Biochemist: The target is precorrin-2 dehydrogenase from Seleniivibrio: MLPYHSLEGDVMHPLMFRLKGRKILFVGGGKVAERKIYSMLSEGCDITVVAPYITSGIKSSGVKTVERHFEMDDIRGDYFLIFICTSDRSTNAAAAELAKSMKIPVNIADDPEYSDFHTASVIRTDDFVISISTDGKNPAKSKEMRLKIEDILKNT

The starting design is an 83-residue minibinder: NDLEVYEEPNGGNPTIFFYIPEGNILVVLRPAKPLESDEEVEKFREFGRWLAEKIKEIWEEIKDTDTDDDDYDDNGVYMVLPR

Backbone model:
């Protein structure tokens, strides 16, 4: 029984996905994309990033990058998940609408209410995995909690 | 400052949930590999109890901080223009 069972109205179910070999698209190459990509690098997924500017952190991560503006044809049916995180709200909305019409789950960084899923901040050690999430409602606190837990673990 | 803690036992693969309603924060703790003995499960639970206390302390530190939400703003459309 999860602690969210007491919430009324629409609730999201926590799910665990095996991502090895799954194709994942990021529309946008800034700090938001970089943070999410790095949290997923150990999963063995096949990540592609499309953006006119892509951070050096993303480029050094080894994921596929396409350094140009997003085009609607970049959204293809073989993607398992799509992350939409450009600075242009109208581009985000158009990409999300197309992906949803193709039945591909989307995470929309500037529209958590319209997103089909949210990700968690993750700390991985040899002995355990700790995930931290706010159901998309307070991602900054998720990051702060992760950083503090990581710091405490280093000092033990 | 209410921290709700719940364990879902599952032999060598227990899950411990830590929920902070005030911040809508859910923390989930799992072993990285299946645990092989009752002793390992109890050590995992001891770690979970320790982590619960640390989560409470951390929340008191961060709950009132202003954190910049711009981390999800993507600069992919705004490039540093060539000079």
């Amino acid at each position: 029984m999860l602690p969210y069972h007491s919430l009324e109205g629409d609730v999201m179910h926590p799910l665990m996905f095996r991502l090895k070999g799954r194709k994942i698209l990021f529309v946008g190459g800034g700090k938001v994309a970089e943070r999410k990509i790095y949290s997923m690098l150990s999963e063995g997924c096949d990540i592609t990033v499309v953006a006119p500017y892509i951070t050096s952190g993303i480029k050094s991560s080894g994921v596929k990058t396409v350094e140009r503006h997003f085009e609607m044809d970049d959204i293809r049916g073989d993607y398992f998940l799509i992350f939409i995180c450009t600075s242009d709200r109208s581009t985000n909305a158009a990409a999300a609408e197309l992906a949803k019409s193709m039945k591909i789950p989307v995470n929309i960084a500037d529209d958590p209410e319209y997103s089909d899923f949210h990700t968690a901040s993750v700390i991985r050690t040899d002995d355990f995995v700790i995930s931290i999430s706010t159901d998309g409602k307070n991602p900054a606190k998720s990051k702060e909690m992760r950083l503090k837990i990581e710091d405490i673990l280093k000092n033990t | 400052n209410d921290l709700e803690v719940y364990e879902e036992p599952n032999g060598g693969n227990p899950t411990i949930f830590f929920y902070i309603p005030e911040g809508n924060i859910l923390v989930v703790l799992r072993p990285a590999k299946p645990l092989e003995s009752d002793e390992e499960v109890e050590k995992f639970r001891e770690f979970g109890r320790w982590l619960a206390e640390k989560i409470k302390e951390i929340w008191e530190e961060i709950k009132d901080t202003d954190t910049d939400d711009d981390d999800y703003d993507d600069n992919g459309v705004y490039m540093v223009l060539p000079r």

How does it sit?

Structural biologist: All the structures and outcomes here come from computation, not from experimental measurement. The binder's third strand pairs with the target strand running from V129 to S133. Its helix lays F47, W50, L51 and I58 over a hydrophobic patch that includes target F128, I130, M145, I152 and L153, and an acidic loop follows.

Biochemist: The first step mutates the binder: F to Y at position 17, L to K at 26, R to W at 30 and N to D at 75. What happens?

Structural biologist: The modelled interface improves, making this the current lead. The binder repositions, its K26 forming a salt bridge with target D135 and a hydrogen bond to the M12 backbone. Binder Y17 meets target P14, while W30 spreads across target M16, V129 and S131. Previously disengaged, position 75 hydrogen-bonds to target S121, T134 and G136. Any of these could contribute.

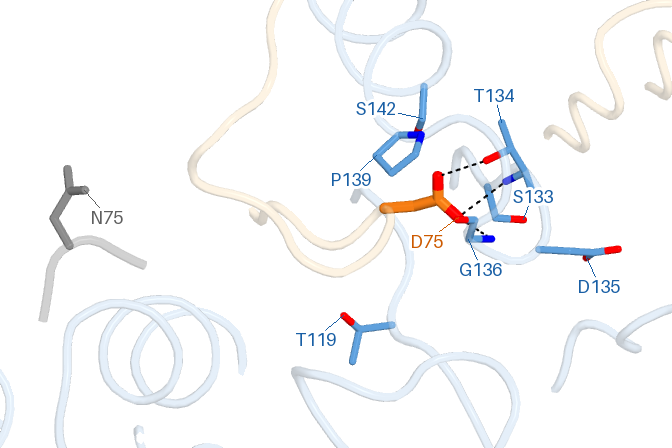
N to D at position 75 is shown near target T134 and G136, with the old side chain gray, the new orange and target residues blue. In every panel, a dashed line is a polar contact in that particular model; the discussion ignores those that don't recur across predictions.

Biochemist: On that lead, what about V to N at position 28, F to R at 47, I to K at 62 and D to N at 74?

Structural biologist: It scores below the lead. Positions 28, 47 and 62 lose their respective contacts with target P14, L153 and M145, nonpolar partners that probably suit polar replacements poorly. Position 74 also loses its salt bridge to target K36.

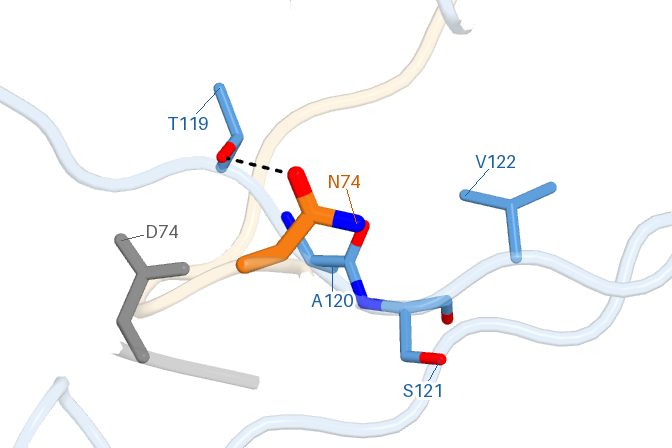
D to N at position 74 is shown beside target T119, A120 and S121.

Biochemist: And L to M at position 29, F to Y at 44, D to R at 69 and Y to T at 78?

Structural biologist: They are predicted to be harmless, but bring no gain and are not kept. Methionine covers target F128 and I130 as leucine does, and threonine retains target S39 and V122, though not R124. Positions 44 and 69 have little contact to lose.

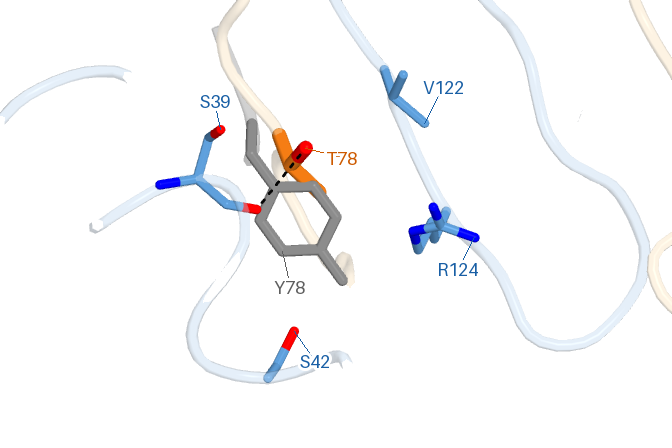
Y to T at position 78 appears with target S39, V122 and R124.

Biochemist: What of E to D at position 4, F to H at 47, K to Y at 63 and D to A at 74?

Structural biologist: The modelled interface deteriorates. Histidine, more polar than phenylalanine, leaves target F128 and L153, and alanine cannot make aspartate's bonds to target K36, N107 and T119. Either loss might matter; the other positions are peripheral.

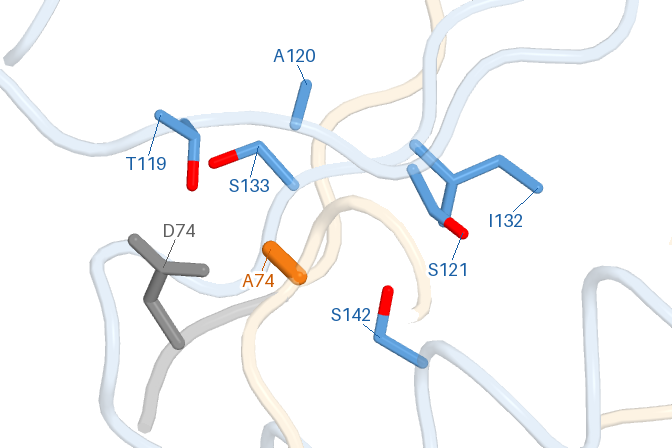
D to A at position 74 is drawn with target T119, A120 and S121.

Biochemist: How about N to D at position 24, K to L at 33 and D to Y at 73?

Structural biologist: That scores level with the current lead, which stays. Position 24 trades a hydrogen bond to target T134 for contact with K137. Position 73 gives up its salt bridge to target K36, suggesting that this pairing is dispensable.

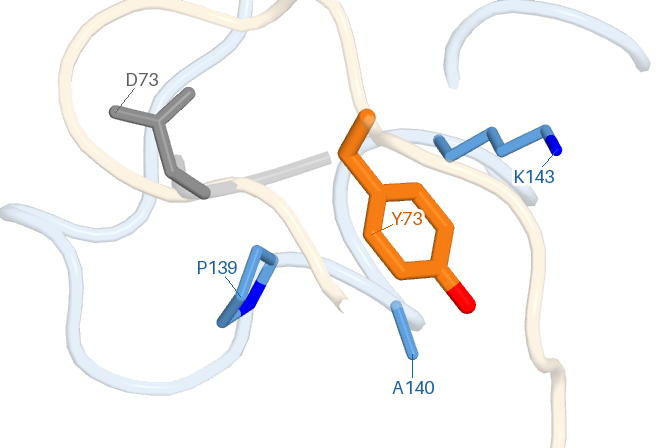
D to Y at position 73 is shown near target P139, A140 and K143.

Biochemist: Suppose we take V to N at position 27, W to T at 30, F to W at 47 and L to I at 51?

Structural biologist: This is predicted to impair binding. Threonine keeps the backbone pairing but lacks the broad ring that covers target M16, V129 and S131. On the binder helix, position 47 loses target L153, and 51 exchanges target I130 for F128. Position 27 still meets target I132.

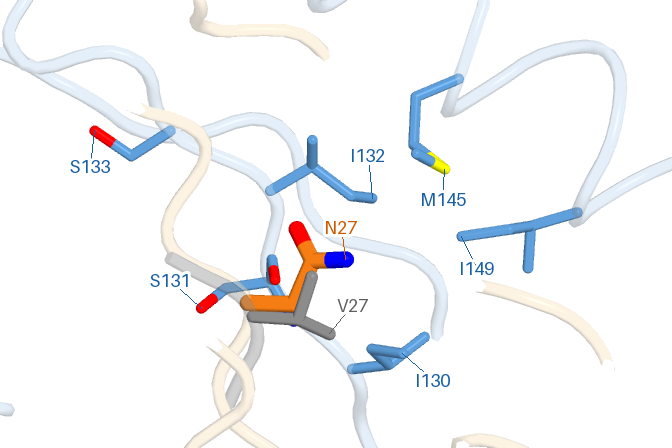
V to N at position 27 appears beside target I132 and M145.

Biochemist: What follows from K to Y at position 26, D to N at 75 and R to E at 83?

Structural biologist: The design scores below the lead. Tyrosine loses lysine's bonds to target D135 and M12. The binder settles differently, with N75 lacking aspartate's hydrogen bonds to target T134 and G136. Both charges may matter, but this step cannot separate them.

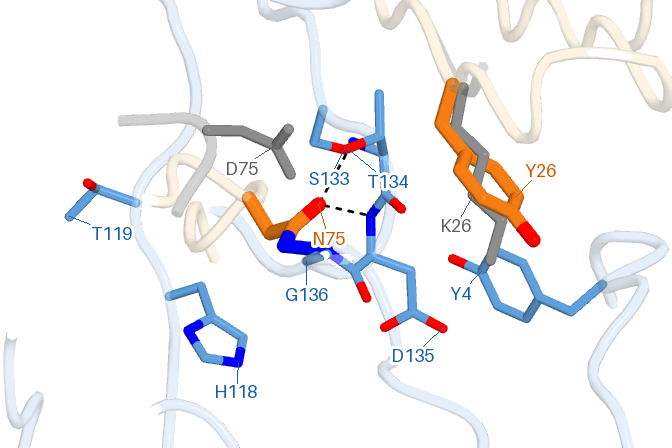
D to N at position 75 and K to Y at 26 are shown with target T119, S133 and D135.

Biochemist: And N to L at position 10, K to E at 26, I to L at 62 and D to Q at 73?

Structural biologist: Together they are predicted to be harmful. Glutamate replaces the salt bridge to target D135 with a like charge, plausibly repelling it. Leucine preserves isoleucine's contacts, although binder T65 and T67 lose their hydrogen bonds to target E144.

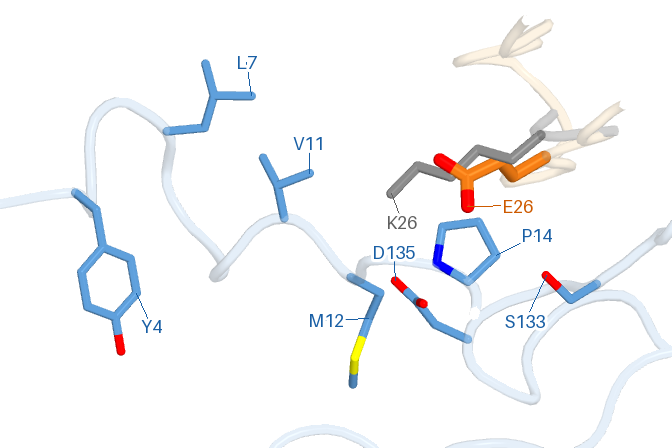
K to E at position 26 is drawn near target M12, S133 and D135.

Biochemist: What about Y to Q at position 6, D to G at 74 and M to N at 79?

Structural biologist: This scores above the current lead and replaces it. The contacts do not readily explain why: G74 loses the bonds to target K36, N107 and T119, N79 loses backbone pairing with target V122 and R124, and Q6 retains only target P3. Glycine may let the loop relax. In this model, binder D75 moves to target H118 and T119, and binder K26 also lies against target Y4 and L7.

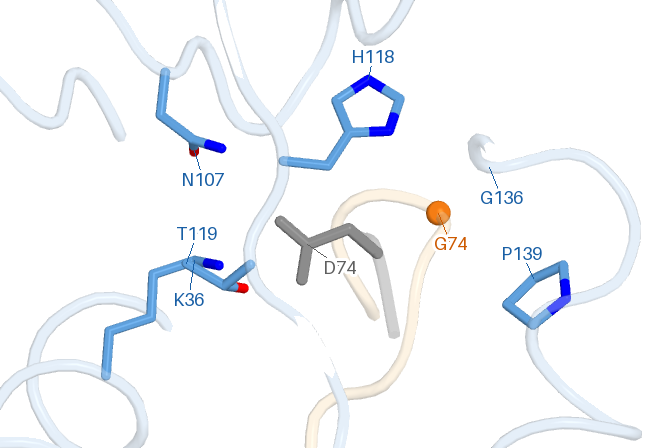
D to G at position 74 appears with target K36, N107 and T119.

Biochemist: From there, how do N to H at position 10, P to D at 21, D to E at 69 and D to Q at 71 fare?

Structural biologist: The modelled interface deteriorates. Position 69 loses its salt bridge to target K143 despite staying acidic, so geometry may count. Binder G23, close to the replaced proline, also loses its backbone hydrogen bond to target N138.

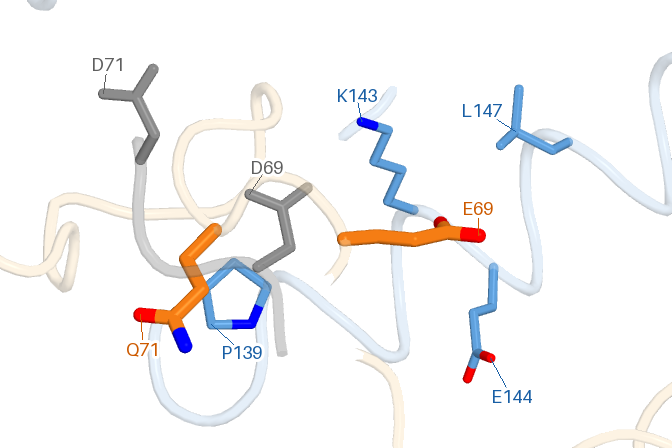
D to Q at position 71 and D to E at 69 are shown near target P139 and K143.

Biochemist: And K to E at position 26, V to M at 28 and F to K at 44?

Structural biologist: They are predicted to impair binding. Methionine maintains contact with target P14, and K44 reaches target F128. The likelier problem is glutamate, which gives up target Y4, L7, M12 and D135, while binder Y17 and Y19 also come away from target Y4.

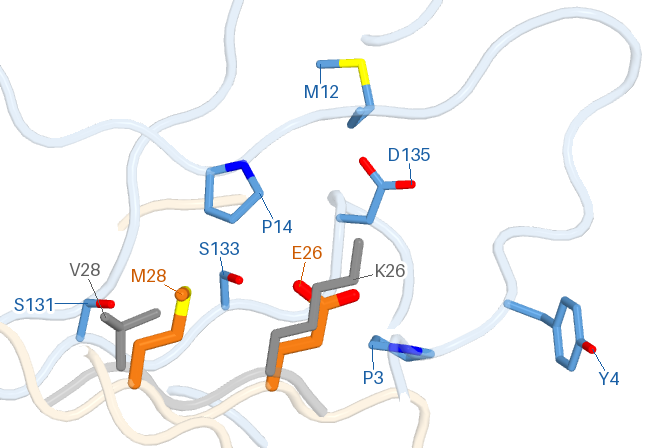
K to E at position 26 and V to M at 28 appear with target Y4, P14 and D135.

Biochemist: What comes of W to F at position 30, K to E at 54 and D to G at 75?

Structural biologist: The result scores below the lead. The smaller ring keeps target M16 and V129 but misses S131. Glycine loses aspartate's hydrogen bonds to target T119, and the binder moves. Position 54 rests against target I152 with either charge.

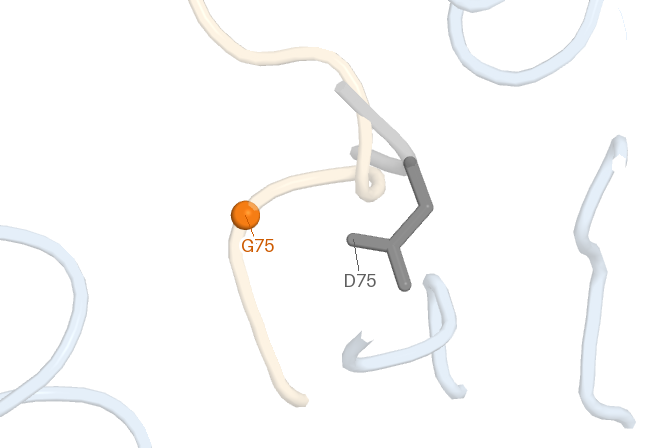
D to G at position 75 is shown with no target residue near enough to draw.

Biochemist: How about Q to Y at position 6, P to L at 21, K to Y at 26 and I to S at 58?

Structural biologist: That combination is predicted to be harmful. Binder Y26 again retains only backbone pairing. Small, polar serine no longer reaches target I149 and I152, probably leaving the hydrophobic patch less well filled.

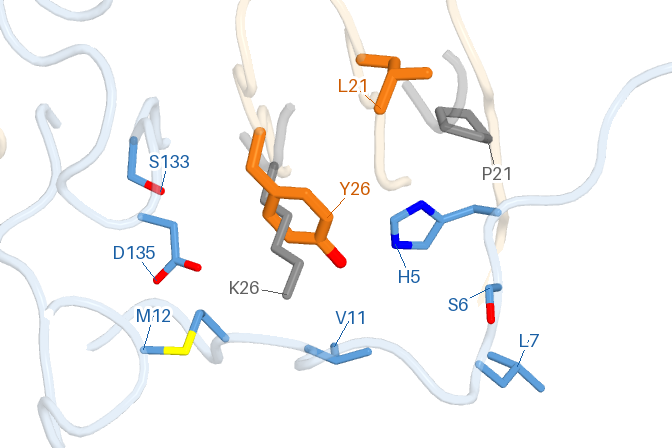
K to Y at position 26 and P to L at 21 are drawn with target S6, L7 and D135.

Biochemist: Then K to E at position 26, K to E at 33, L to Q at 51 and D to N at 75?

Structural biologist: The modelled interface deteriorates sharply. The salt bridge to target D135 and aspartate's hydrogen bonds to target T119 both disappear. Glutamine only grazes target I130 and I149, where leucine fits closely. Disturbing several regions at once may explain the size of the drop.

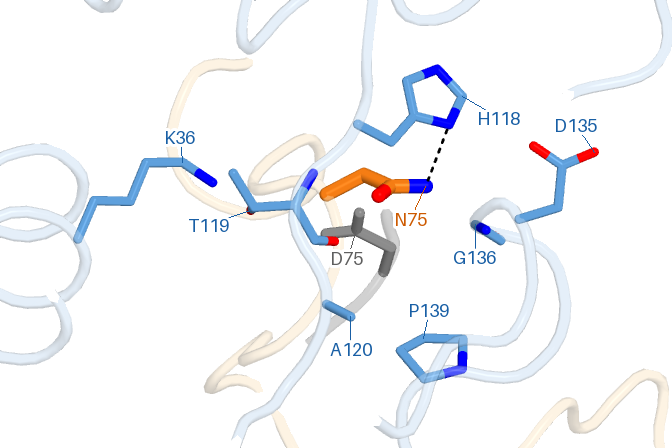
D to N at position 75 appears near target H118, T119 and G136.

Biochemist: What about W to L at position 30, I to L at 55 and D to N at 75?

Structural biologist: This scores below the current lead. Binder L55 adds target I149, but L30 loses target M16 and S131, and N75 has no lasting contact. Asparagine is nearly aspartate's shape, so charge or hydrogen-bonding pattern may be the relevant difference there.

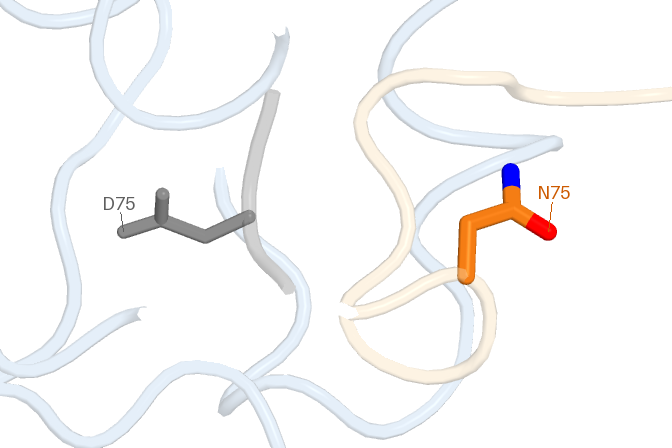
D to N at position 75 is shown without target residues, none being close enough.

Biochemist: And I to Q at position 25, Y to F at 72 and D to R at 75?

Structural biologist: The prediction is that they impair binding. Long, positive arginine does not reproduce aspartate's bonds to target T119, and position 72 leaves target P139. Glutamine's firmer contact with target K141 apparently cannot compensate.

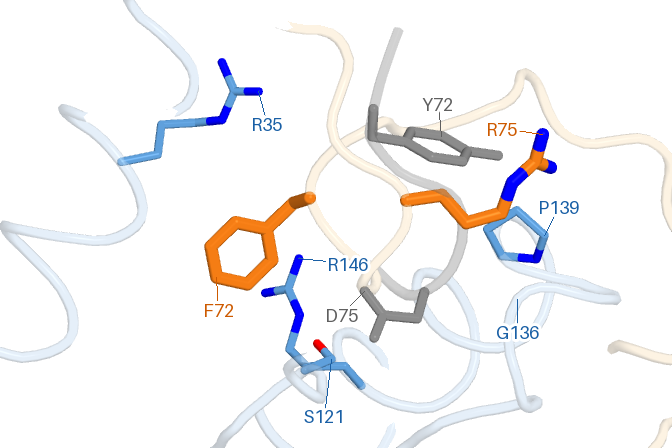
D to R at position 75 and Y to F at 72 appear with target R35, G136 and P139.

Biochemist: What happens with Y to F at position 19, W to I at 30 and D to F at 73?

Structural biologist: The modelled interface deteriorates. Without its hydroxyl, residue 19 swaps target Y4 and L7 for P3. Isoleucine keeps only target V129, covering less than tryptophan, as every smaller replacement has. Binder F73 merely brushes target R35 and K36.

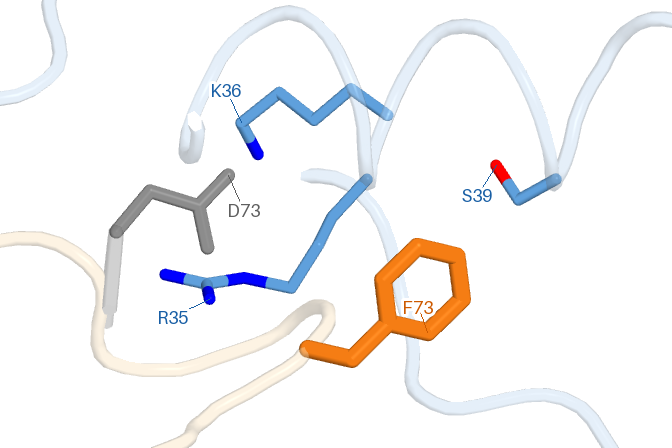
D to F at position 73 is drawn beside target R35, K36 and S39.

Biochemist: How do Q to R at position 6, K to L at 26, D to N at 75 and N to Y at 79 compare?

Structural biologist: They score far below the lead. Positions 26 and 75 revert to their starting residues, and the binder sits differently. Leucine meets target P14 but cannot form a salt bridge with D135, while N75 leaves target H118 and T119 for V122 and R146.

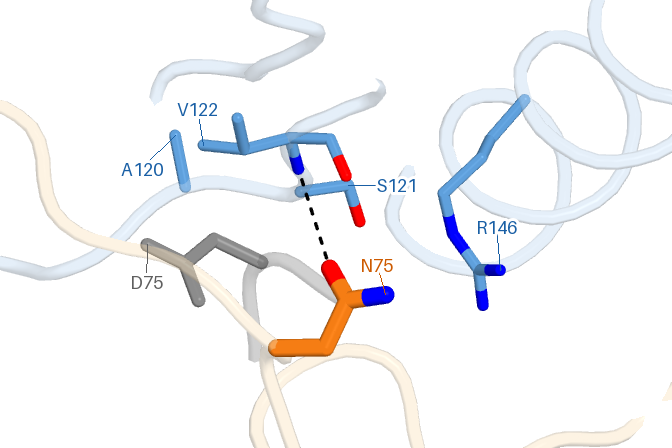
D to N at position 75 is shown with target V122 and R146.

Biochemist: And F to H at position 18, K to P at 26 and I to Q at 62?

Structural biologist: These are predicted to be very harmful. Proline has no backbone NH, and pairing with target S133 disappears along with lysine's salt bridge. Glutamine hydrogen-bonds to target K141 but loses M145 and K148, and the binder is displaced.

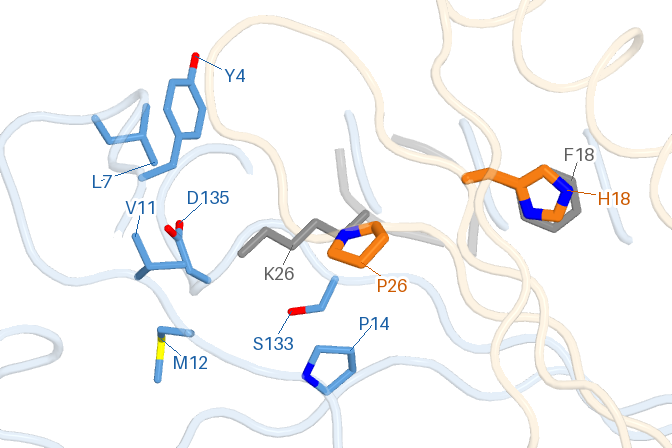
K to P at position 26 and F to H at 18 appear with target Y4, S133 and D135.

Biochemist: Which design is best overall?

Structural biologist: The one combining the mutations of the first and ninth steps, which scores far above the start and has a confidently predicted interface: NDLEVQEEPNGGNPTIYFYIPEGNIKVVLWPAKPLESDEEVEKFREFGRWLAEKIKEIWEEIKDTDTDDDDYDGDGVYNVLPR

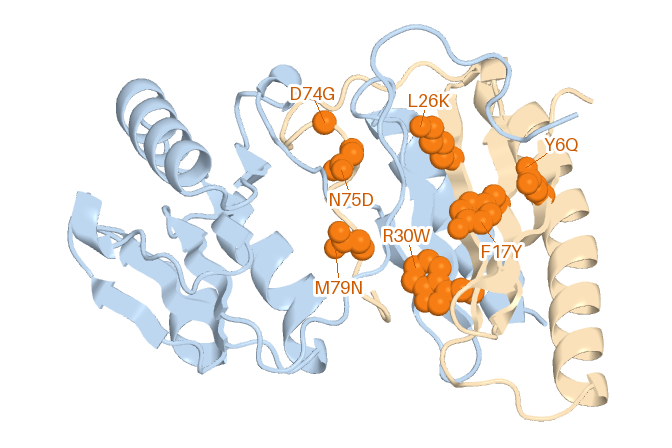
The final complex shows the target in pale blue and the binder in pale orange, with side chains that differ from the start as orange spheres.

Biochemist: So what does this target want from a binder?

Structural biologist: The predictions favor a strand paired with target V129 to S133, carrying lysine at 26 toward target D135 and tryptophan at 30 over target M16. They favor hydrophobic side chains at binder positions 47, 51, 58 and 62 against the target patch around F128, I130 and M145, and tyrosines at 17 and 19 beside target Y4. In the binder loop, they favor aspartate at 75 for hydrogen bonding, while 74 can be glycine.

They disfavor acidic, hydrophobic or proline residues at 26, smaller side chains at 30, replacing D75, and polar substitutions at those hydrophobic helix positions. Because the mutations always come in groups, each single-position preference remains an inference.